# A minibinder for a Vibrio GNAT family N-acetyltransferase

The target is a GNAT family N-acetyltransferase from Vibrio, and the sequence used may cover just one domain of the protein.

Target sequence: MNLVIGCDSLLIEQSHAIREEVFVIEQDMSLEFDRDGKDSVSQHAILYLDCQPVGCARLTISQHRAVLSRVAVLDAYRGAKLADMLINALLRYARRQRVHYVSVHAHQYLEDHYKKLGFAFAKNGEVVGKHQLIELAISLETPANVVAA

The site centres on the target's N-terminal strand, from M1 to G6. It extends into the loop and helix that follow, from C7 to Q14, a neighbouring hairpin from L47 to P53, and a helix bearing M85, Y93 and R96.

Starting binder, 79 residues: MSLEKEIEEFPDYIAEKIEDLYEKDKGNISHDDLIKLAQEIIKEFDLPEELEEAIFFALMEEYAELNNGSKLYIIDLDD

This is the structural model for those sequences.
């Protein structure tokens, strides 16, 4: 099992294929909403199982802050904690890029999941369709001698 | 050509194959294109099938460099 982080157009295309399956087809999100113009200025994590892309997540960095978004895992691979692997890999990457704070906008029903990963509730966000979004955040300010594995 | 010489020239071979594919598809390389190319390399060099993943990610890394000079961070999670 391999995870790749980068900004190349190939990773963006693979992320789009996963996001179309998960967000557009399964969750009835419009394609136009998914394409918010941030992909070209973001890092994309793709998780591969036997060379097959099975999950993705996006990290958009601005100075010492970043936004985690577009976390998606194909239905066949859910329940194997692959989303946690994607999120934790991007958090380690963010720390190495000297990001101090990462925020995420997620469906309200995911609050406990993100809290288990170390995020804290920050505020209510927008309502998208019939779903309440929330914002959560995590501080990456740890001692400088801590090395992420 | 000896196997040892082919192994030493393998990074250049990977780069050449990606360049050929990039020109053919005008920079629109798909995931399936990379898998197919990895499988062709396995067959051409009579390599163990277990190397398919390593070759696939080597191809992807070369593509990213060719396309935009992009660096990929590849993490092996097999432990």
């Amino acid at each position: 099992m391999n995870l790749v982080i980068g900004c190349d157009s190939l990773l963006i295309e693979q992320s789009h294929a996963i996001r179309e399956e998960v967000f557009v087809i399964e969750q009835d999100m419009s394609l136009e909403f998914d394409r918010d113009g941030k992909d070209s200025v973001s890092q994309h994590a793709i998780l591969y199982l036997d060379c097959q892309p099975v999950g993705c997540a996006r990290l958009t960095i601005s100075q010492h802050r970043a936004v985690l978004s577009r976390v998606a895992v194909l239905d066949a691979y859910r329940g194997a904690k692959l989303a946690d692997m994607l999120i934790n890999a991007l958090l380690r990457y963010a720390r190495r890029q000297r990001v101090h704070y990462v925020s995420v906008h997620a469906h309200q029903y995911l609050e406990d999941h993100y809290k288990k990963l170390g995020f804290a509730f920050a505020k209510n966000g927008e309502v998208v369709g019939k779903h309440q979004l929330i914002e959560l955040a995590i501080s990456l300010e740890t001692p400088a001698n801590v090395v992420a594995a | 050509m000896s196997l040892e010489k082919e192994i030493e020239e393998f990074p250049d071979y990977i780069a050449e194959k990606i360049e050929d594919l990039y020109e053919k598809d005008k920079g629109n390389i798909s995931h399936d294109d990379l898998i197919k190319l990895a499988q062709e390399i396995i067959k051409e060099f009579d390599l163990p099938e277990e190397l398919e993943e390593a070759i696939f990610f080597a191809l992807m890394e070369e593509y990213a460099e060719l396309n935009n000079g992009s660096k990929l961070y590849i993490i092996d999670l097999d432990d």

The binder meets this site with helices 2 and 3 and a strand near its C-terminus. All structures and binding outcomes here come from computation, not measurement. Substitutions always refer to the binder, and each mutant is made from and compared with the parent, meaning the best design up to that point.

## The binder's tail and helix 3

Carrying D78V, the complex appears far less stable in the prediction than the parent's. In the parent, D78 follows the binder's strand, rests against target M1 and hydrogen bonds to its backbone. Valine cannot make that side-chain bond, and its branched, nonpolar shape may suit the tail poorly. The mutant cannot be placed reliably on the target, however, so the cause is uncertain.

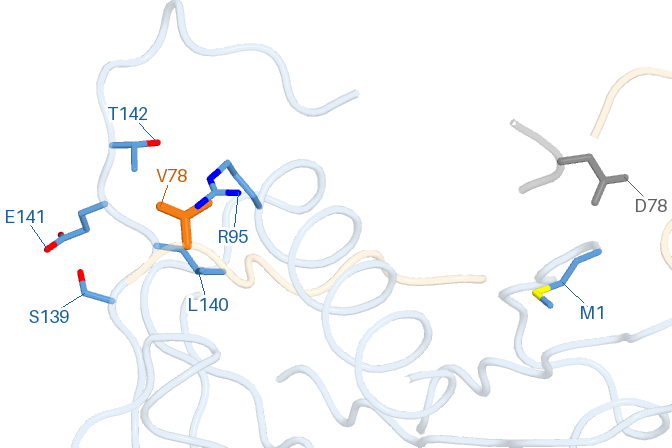
D78V, with the mutant laid onto the parent's pose near target M1, R95 and S139 to T142, showing the old side chain in gray, the new one in orange and target residues in blue. These views use one predicted model apiece and draw its polar contacts as dashes; a bond that most other predictions lack is treated as absent in the text.

The takeaway for E53F is that predicted binding holds steady. E53, on helix 3, touches target C51 and hydrogen bonds to the backbone of target D50, whose negative charge lies close to its own. Phenylalanine gives up both the bond and the charge, and lies against target N2, Y48 and C51. Meanwhile binder F57 loses target N2 and Y48, and binder M60 loses target V4, so the new ring seems mostly to take over surface that was already covered.

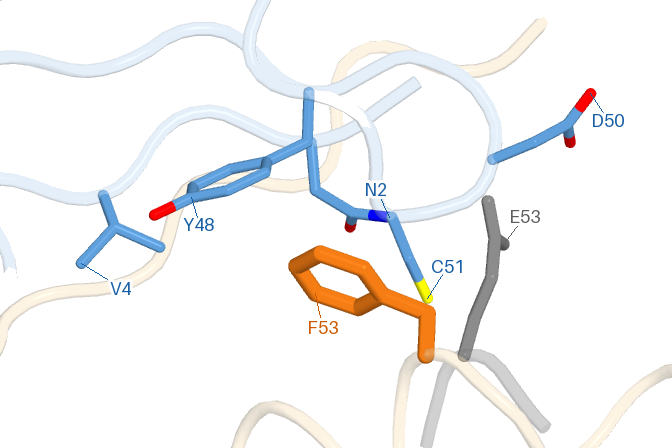
E53F beside target N2, V4, Y48, D50 and C51.

Relative to the parent, F56D is predicted to bind about the same. F56 covers target Y48 and C51 from helix 3, whereas the small, charged aspartate reaches only C51. The hydrogen bond to the C51 backbone passes from binder H31 to binder E53, while binder I35 loses target C51 and binder M60 loses target V4. The contacts do not explain why these losses cost so little.

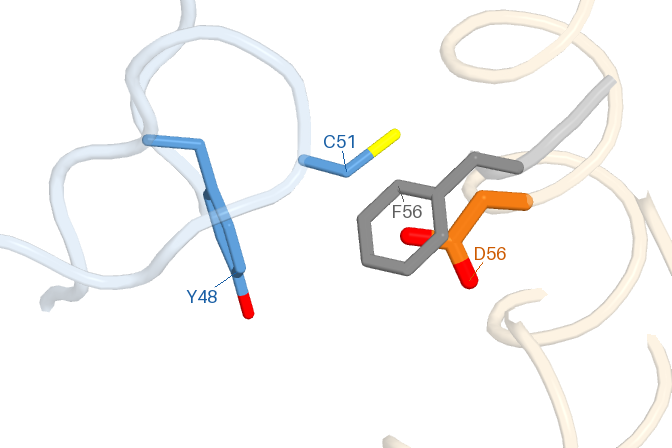
F56D beside target Y48 and C51.

Given Y63H, predicted binding to the target rises. Y63, farther along helix 3, only grazes target D8 and L10. Histidine hydrogen bonds to D8 and settles against L10, although binder M60 lets go of target V4 and L10. The shorter ring plausibly puts a donor at the right distance from the carboxylate while still offering the leucine a flat face. This mutant becomes the parent.

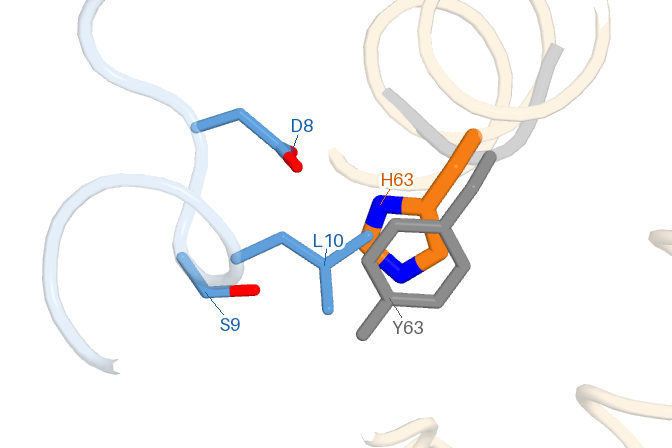
Y63H beside target D8, S9 and L10.

## The paired strands and the target's D8 loop

With Y73E+D76N, the modelled complex appears more stable than the parent's. Both positions lie on the binder's strand, which pairs with the target's first strand. E73 keeps the backbone hydrogen bond that tyrosine makes to target I5, and adds side-chain contact with I5 and a salt bridge to target R96. D76 hardly reaches target M1 and N2, but N76 hydrogen bonds to N2, and binder H31 also gains a backbone hydrogen bond with target E13.

An acid facing an arginine and an amide facing an amide are both sensible matches, so either substitution could be responsible. Both are carried forward, along with Y63H.

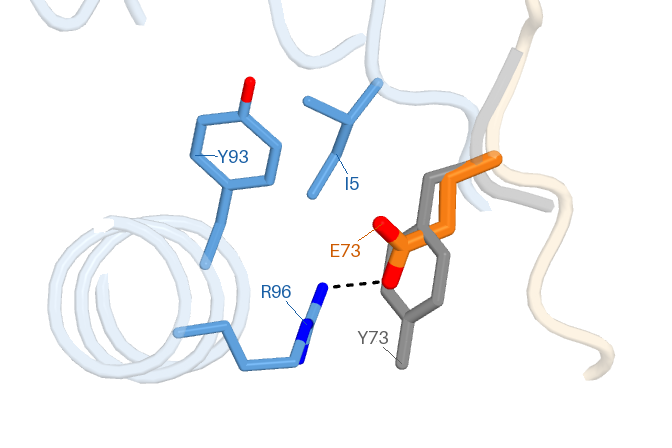
Y73E, from the Y73E+D76N mutant, beside target I5, Y93 and R96.

For N67D, the upshot is no real change in predicted binding. N67, on helix 3, hydrogen bonds to target D8 and S9. Aspartate bonds to both the side chain and backbone of S9, and binder N68 gains a bond to the backbone of target C7. However, the bond to D8 gives way to a close approach of like charges, which may cancel the gains. The parent keeps N67.

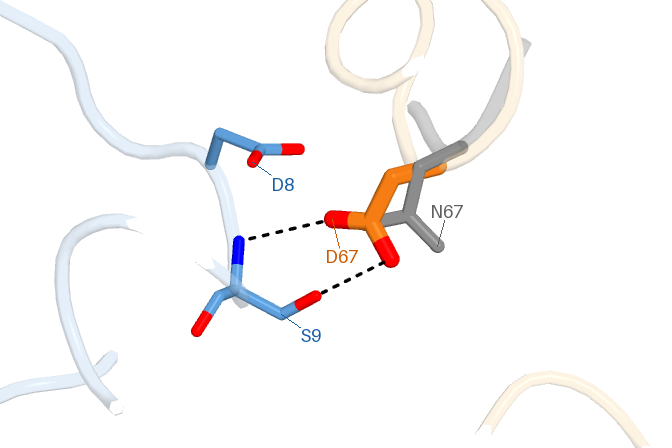
N67D beside target D8 and S9.

Compared with the parent, L77I is expected to bind about equally well. L77, on the binder's strand, pairs its backbone with target M1 and leans its side chain on target M1 and L3. Isoleucine preserves all of this and also reaches target M85. Either aliphatic shape seems to suit this nonpolar patch, and leucine stays.

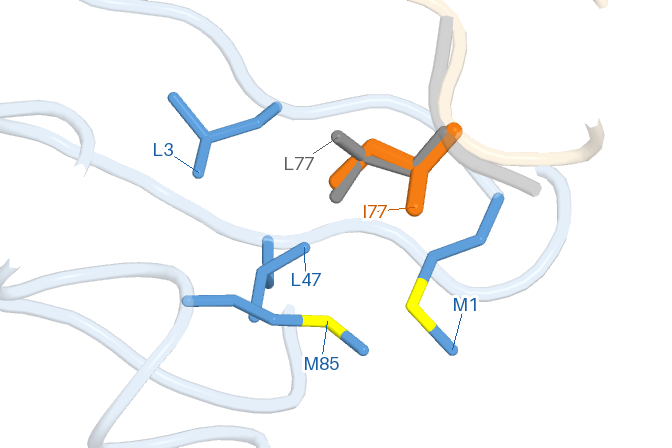
L77I beside target M1, L3, L47 and M85.

Given I75V, computed binding stays level. I75 meets target L3 through both a backbone hydrogen bond and its side chain. The shorter valine retains only the backbone bond, while binder D78 comes to rest against target M1. The pairing of the strands may matter more here than the reach of the side chain. The parent keeps I75.

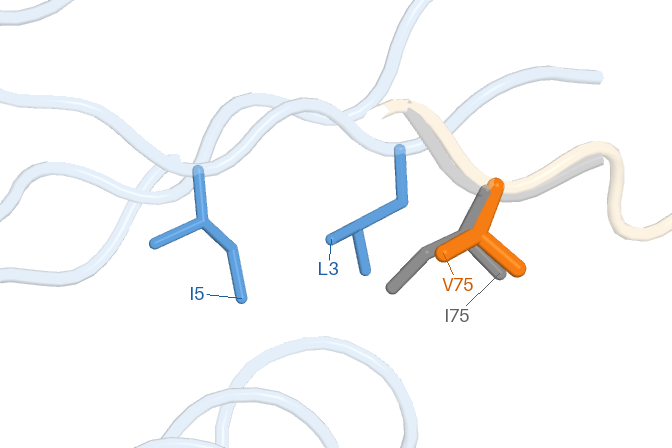
I75V beside target L3 and I5.

Carrying H63N+I74M, the predicted complex appears much less stable than the parent's. Asparagine at 63 merely brushes target D8 and L10, losing histidine's hydrogen bond to the first and close fit against the second. Methionine at 74 still touches target V4, as isoleucine does, and binder H31 loses its backbone bond with target E13. The loss at 63 fits the earlier gain from histidine, but removing a β-branched residue from the strand could also contribute.

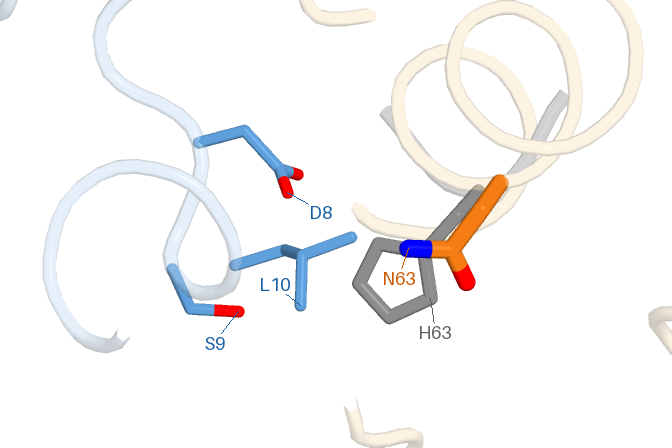
H63N, from the H63N+I74M mutant, beside target D8, S9 and L10.

## The surface around target V4 and Y48

The takeaway for E53L+A64M is that predicted binding deteriorates sharply. In this parent, E53 hydrogen bonds to target N2 and touches target D50 and C51. Leucine keeps the two neighbours and sheds the like-charge pairing with D50, but loses the bond, and binder E52 now touches target C51. Farther along helix 3, methionine at 64 meets target D8 just as alanine does.

Phenylalanine was tolerated at 53 in an earlier parent, so a nonpolar residue there is not a sufficient explanation. A long, greasy side chain may fit poorly against D8, but this pair cannot separate the two effects.

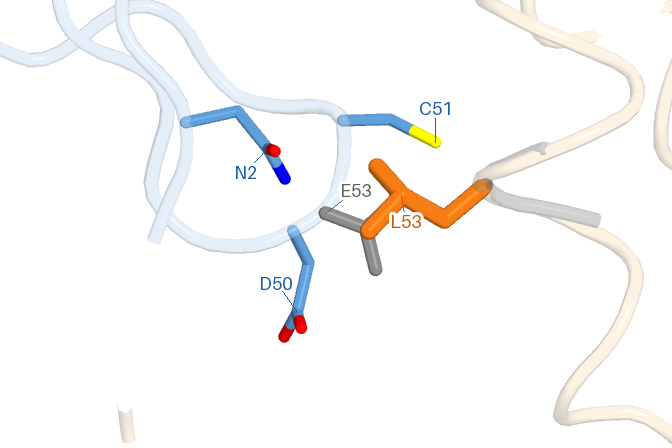
E53L, from the E53L+A64M mutant, beside target N2, D50 and C51.

Relative to the parent, F57M+L72P is predicted to bind worse. Methionine at 57 spans the same target residues as phenylalanine, N2, V4 and Y48, and proline at 72, in the loop before the binder's strand, still touches target V4. Nearby, binder M60 loses target Y48 and binder E52 gains target C51. Binder E53 trades its side-on contact with target D50 for hydrogen bonds to the backbones of D50 and N2. A flexible chain may fill the space less well than a ring, or proline may constrain the loop; neither is tested alone.

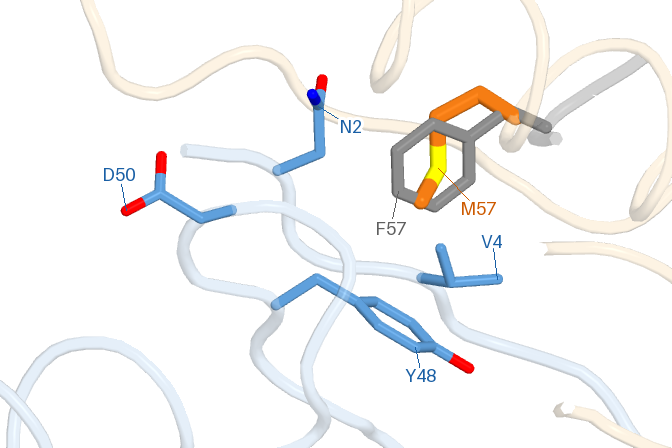
F57M, from the F57M+L72P mutant, beside target N2, V4, Y48 and D50.

Given F57W, predicted binding drops steeply. Tryptophan retains phenylalanine's contacts with target N2, V4 and Y48 and adds a hydrogen bond to the backbone of target D50, but its surroundings rearrange. Binder E53 loses its bond to target N2, binder M60 moves from target Y48 to L10, binder H63 loses L10, and binder L72 picks up target D8 and L11. The larger ring probably shifts helix 3 across the site. Taken with the methionine mutant, this suggests a space best matched by phenylalanine's size and shape.

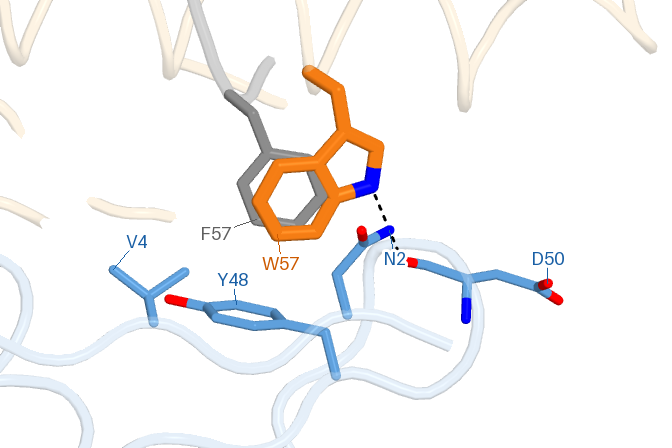
F57W beside target N2, V4, Y48 and D50.

With L72R+E73R, the complex is predicted to be far less stable than the parent's. In the parent, L72 sits against target V4, and E73 pairs with target I5 and forms the salt bridge to target R96. The mutant yields no dependable bound structure, so its contacts are unknown. Arginine at 72 would bring charge to a nonpolar spot, and at 73 it would face another positive charge. Either could disturb the approach of the strand.

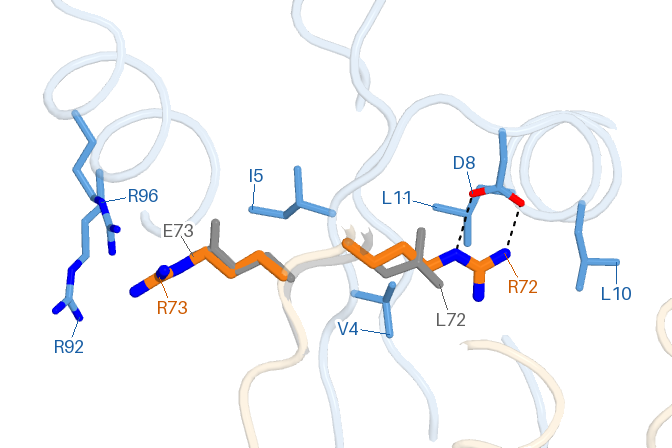
L72R+E73R with target residues including V4, I5, R92 and R96.

## The binder's loops and helix 2

For D78N, the upshot is that predicted binding holds steady. In this parent, D78 has no lasting contact with the target, and asparagine has none either. The charge therefore looks dispensable. The large penalty for valine, seen in the starting design, might reflect side-chain shape or polarity, though the different parents blur the comparison. D78 is retained.

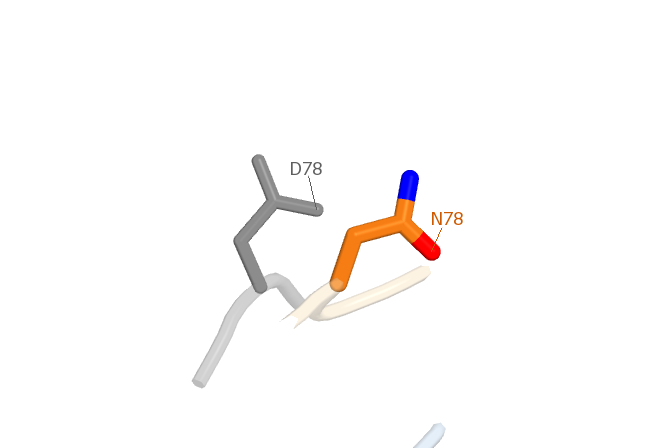
D78N, with no target residue close enough to be drawn.

Compared with the parent, N68S is expected to bind much the same. N68, in the loop after helix 3, skims target C7 and D8, and serine skims only D8. Neither small polar residue engages the target closely, which likely leaves little to gain or lose. The parent keeps N68.

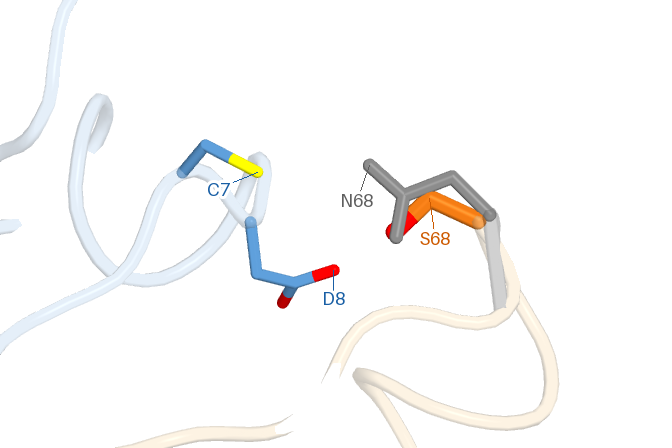
N68S near target C7 and D8.

Given S30K, modelled binding to the target rises. S30, in the loop leading into helix 2, falls just short of target L10 and E13, whereas lysine is long enough to lie against E13. Its positive charge should also suit that acidic neighbour, although this model shows no salt bridge. S30K is carried into the parent.

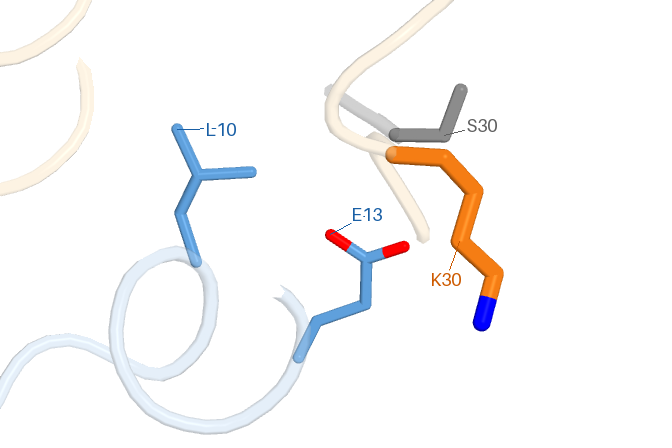
S30K beside target L10 and E13.

Carrying H31N+N68T, the computed complex appears less stable than the parent's. H31, on helix 2, lies against target Q14 and P53 and hydrogen bonds to Q14 and the backbone of target C51, with a further backbone bond involving target E13. Asparagine keeps the bonds to Q14 and C51 and the contact with P53, but loses the E13 bond and the close fit against Q14. Binder K30 swaps its side-on contact with target E13 for a salt bridge.

Threonine at 68 only grazes target D8, much like the tolerated serine. Loss of the histidine ring is thus the likelier cause, though it is not isolated.

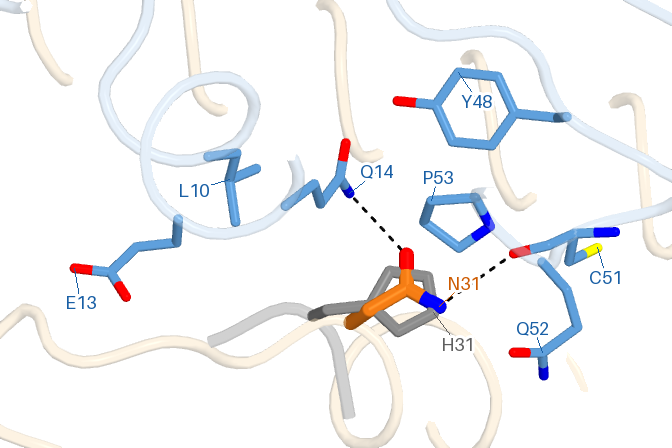
H31N, from the H31N+N68T mutant, with target residues including E13, Q14, C51 and P53.

## The interface as a whole

The best design overall is S30K+Y63H+Y73E+D76N. It is predicted to bind far better than the starting design, and its interface is modelled with confidence.

Final binder: MSLEKEIEEFPDYIAEKIEDLYEKDKGNIKHDDLIKLAQEIIKEFDLPEELEEAIFFALMEEHAELNNGSKLEIINLDD

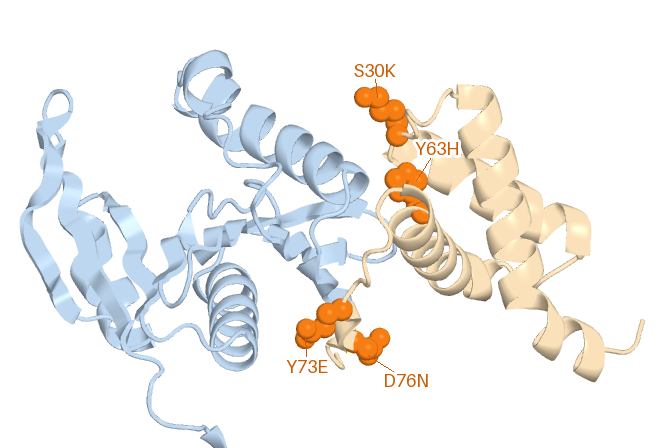
The whole final complex, with the target in pale blue, the binder in pale orange and side chains that differ from the start as orange spheres.

The predictions favor a binder strand that pairs with target M1, L3 and I5 through the backbones of positions 77, 75 and 73. Aliphatic side chains suit 75 and 77, with some freedom of shape. An acid at 73 facing target R96 and an amide at 76 facing target N2 are favored as a pair. Over target V4 and Y48, the preferred cover is phenylalanine at 57, supported by M60, L72 and I74, while 56 is more forgiving than its contacts suggest.

Around the target's first loop and helix, the predictions favor histidine at 63 to bond with target D8 and lysine at 30 to reach target E13. Histidine at 31, against target Q14 and P53, also looks worth keeping, whereas 67 and 68 tolerate the small polar replacements tried.

The clearest things to avoid are tryptophan at 57 and valine at 78. The predictions also disfavor, as pairs, L72R+E73R, H63N+I74M and E53L+A64M, and less severely F57M+L72P and H31N+N68T. An added hydrogen bond is no guarantee of stronger predicted binding, especially when the new side chain unsettles its neighbours.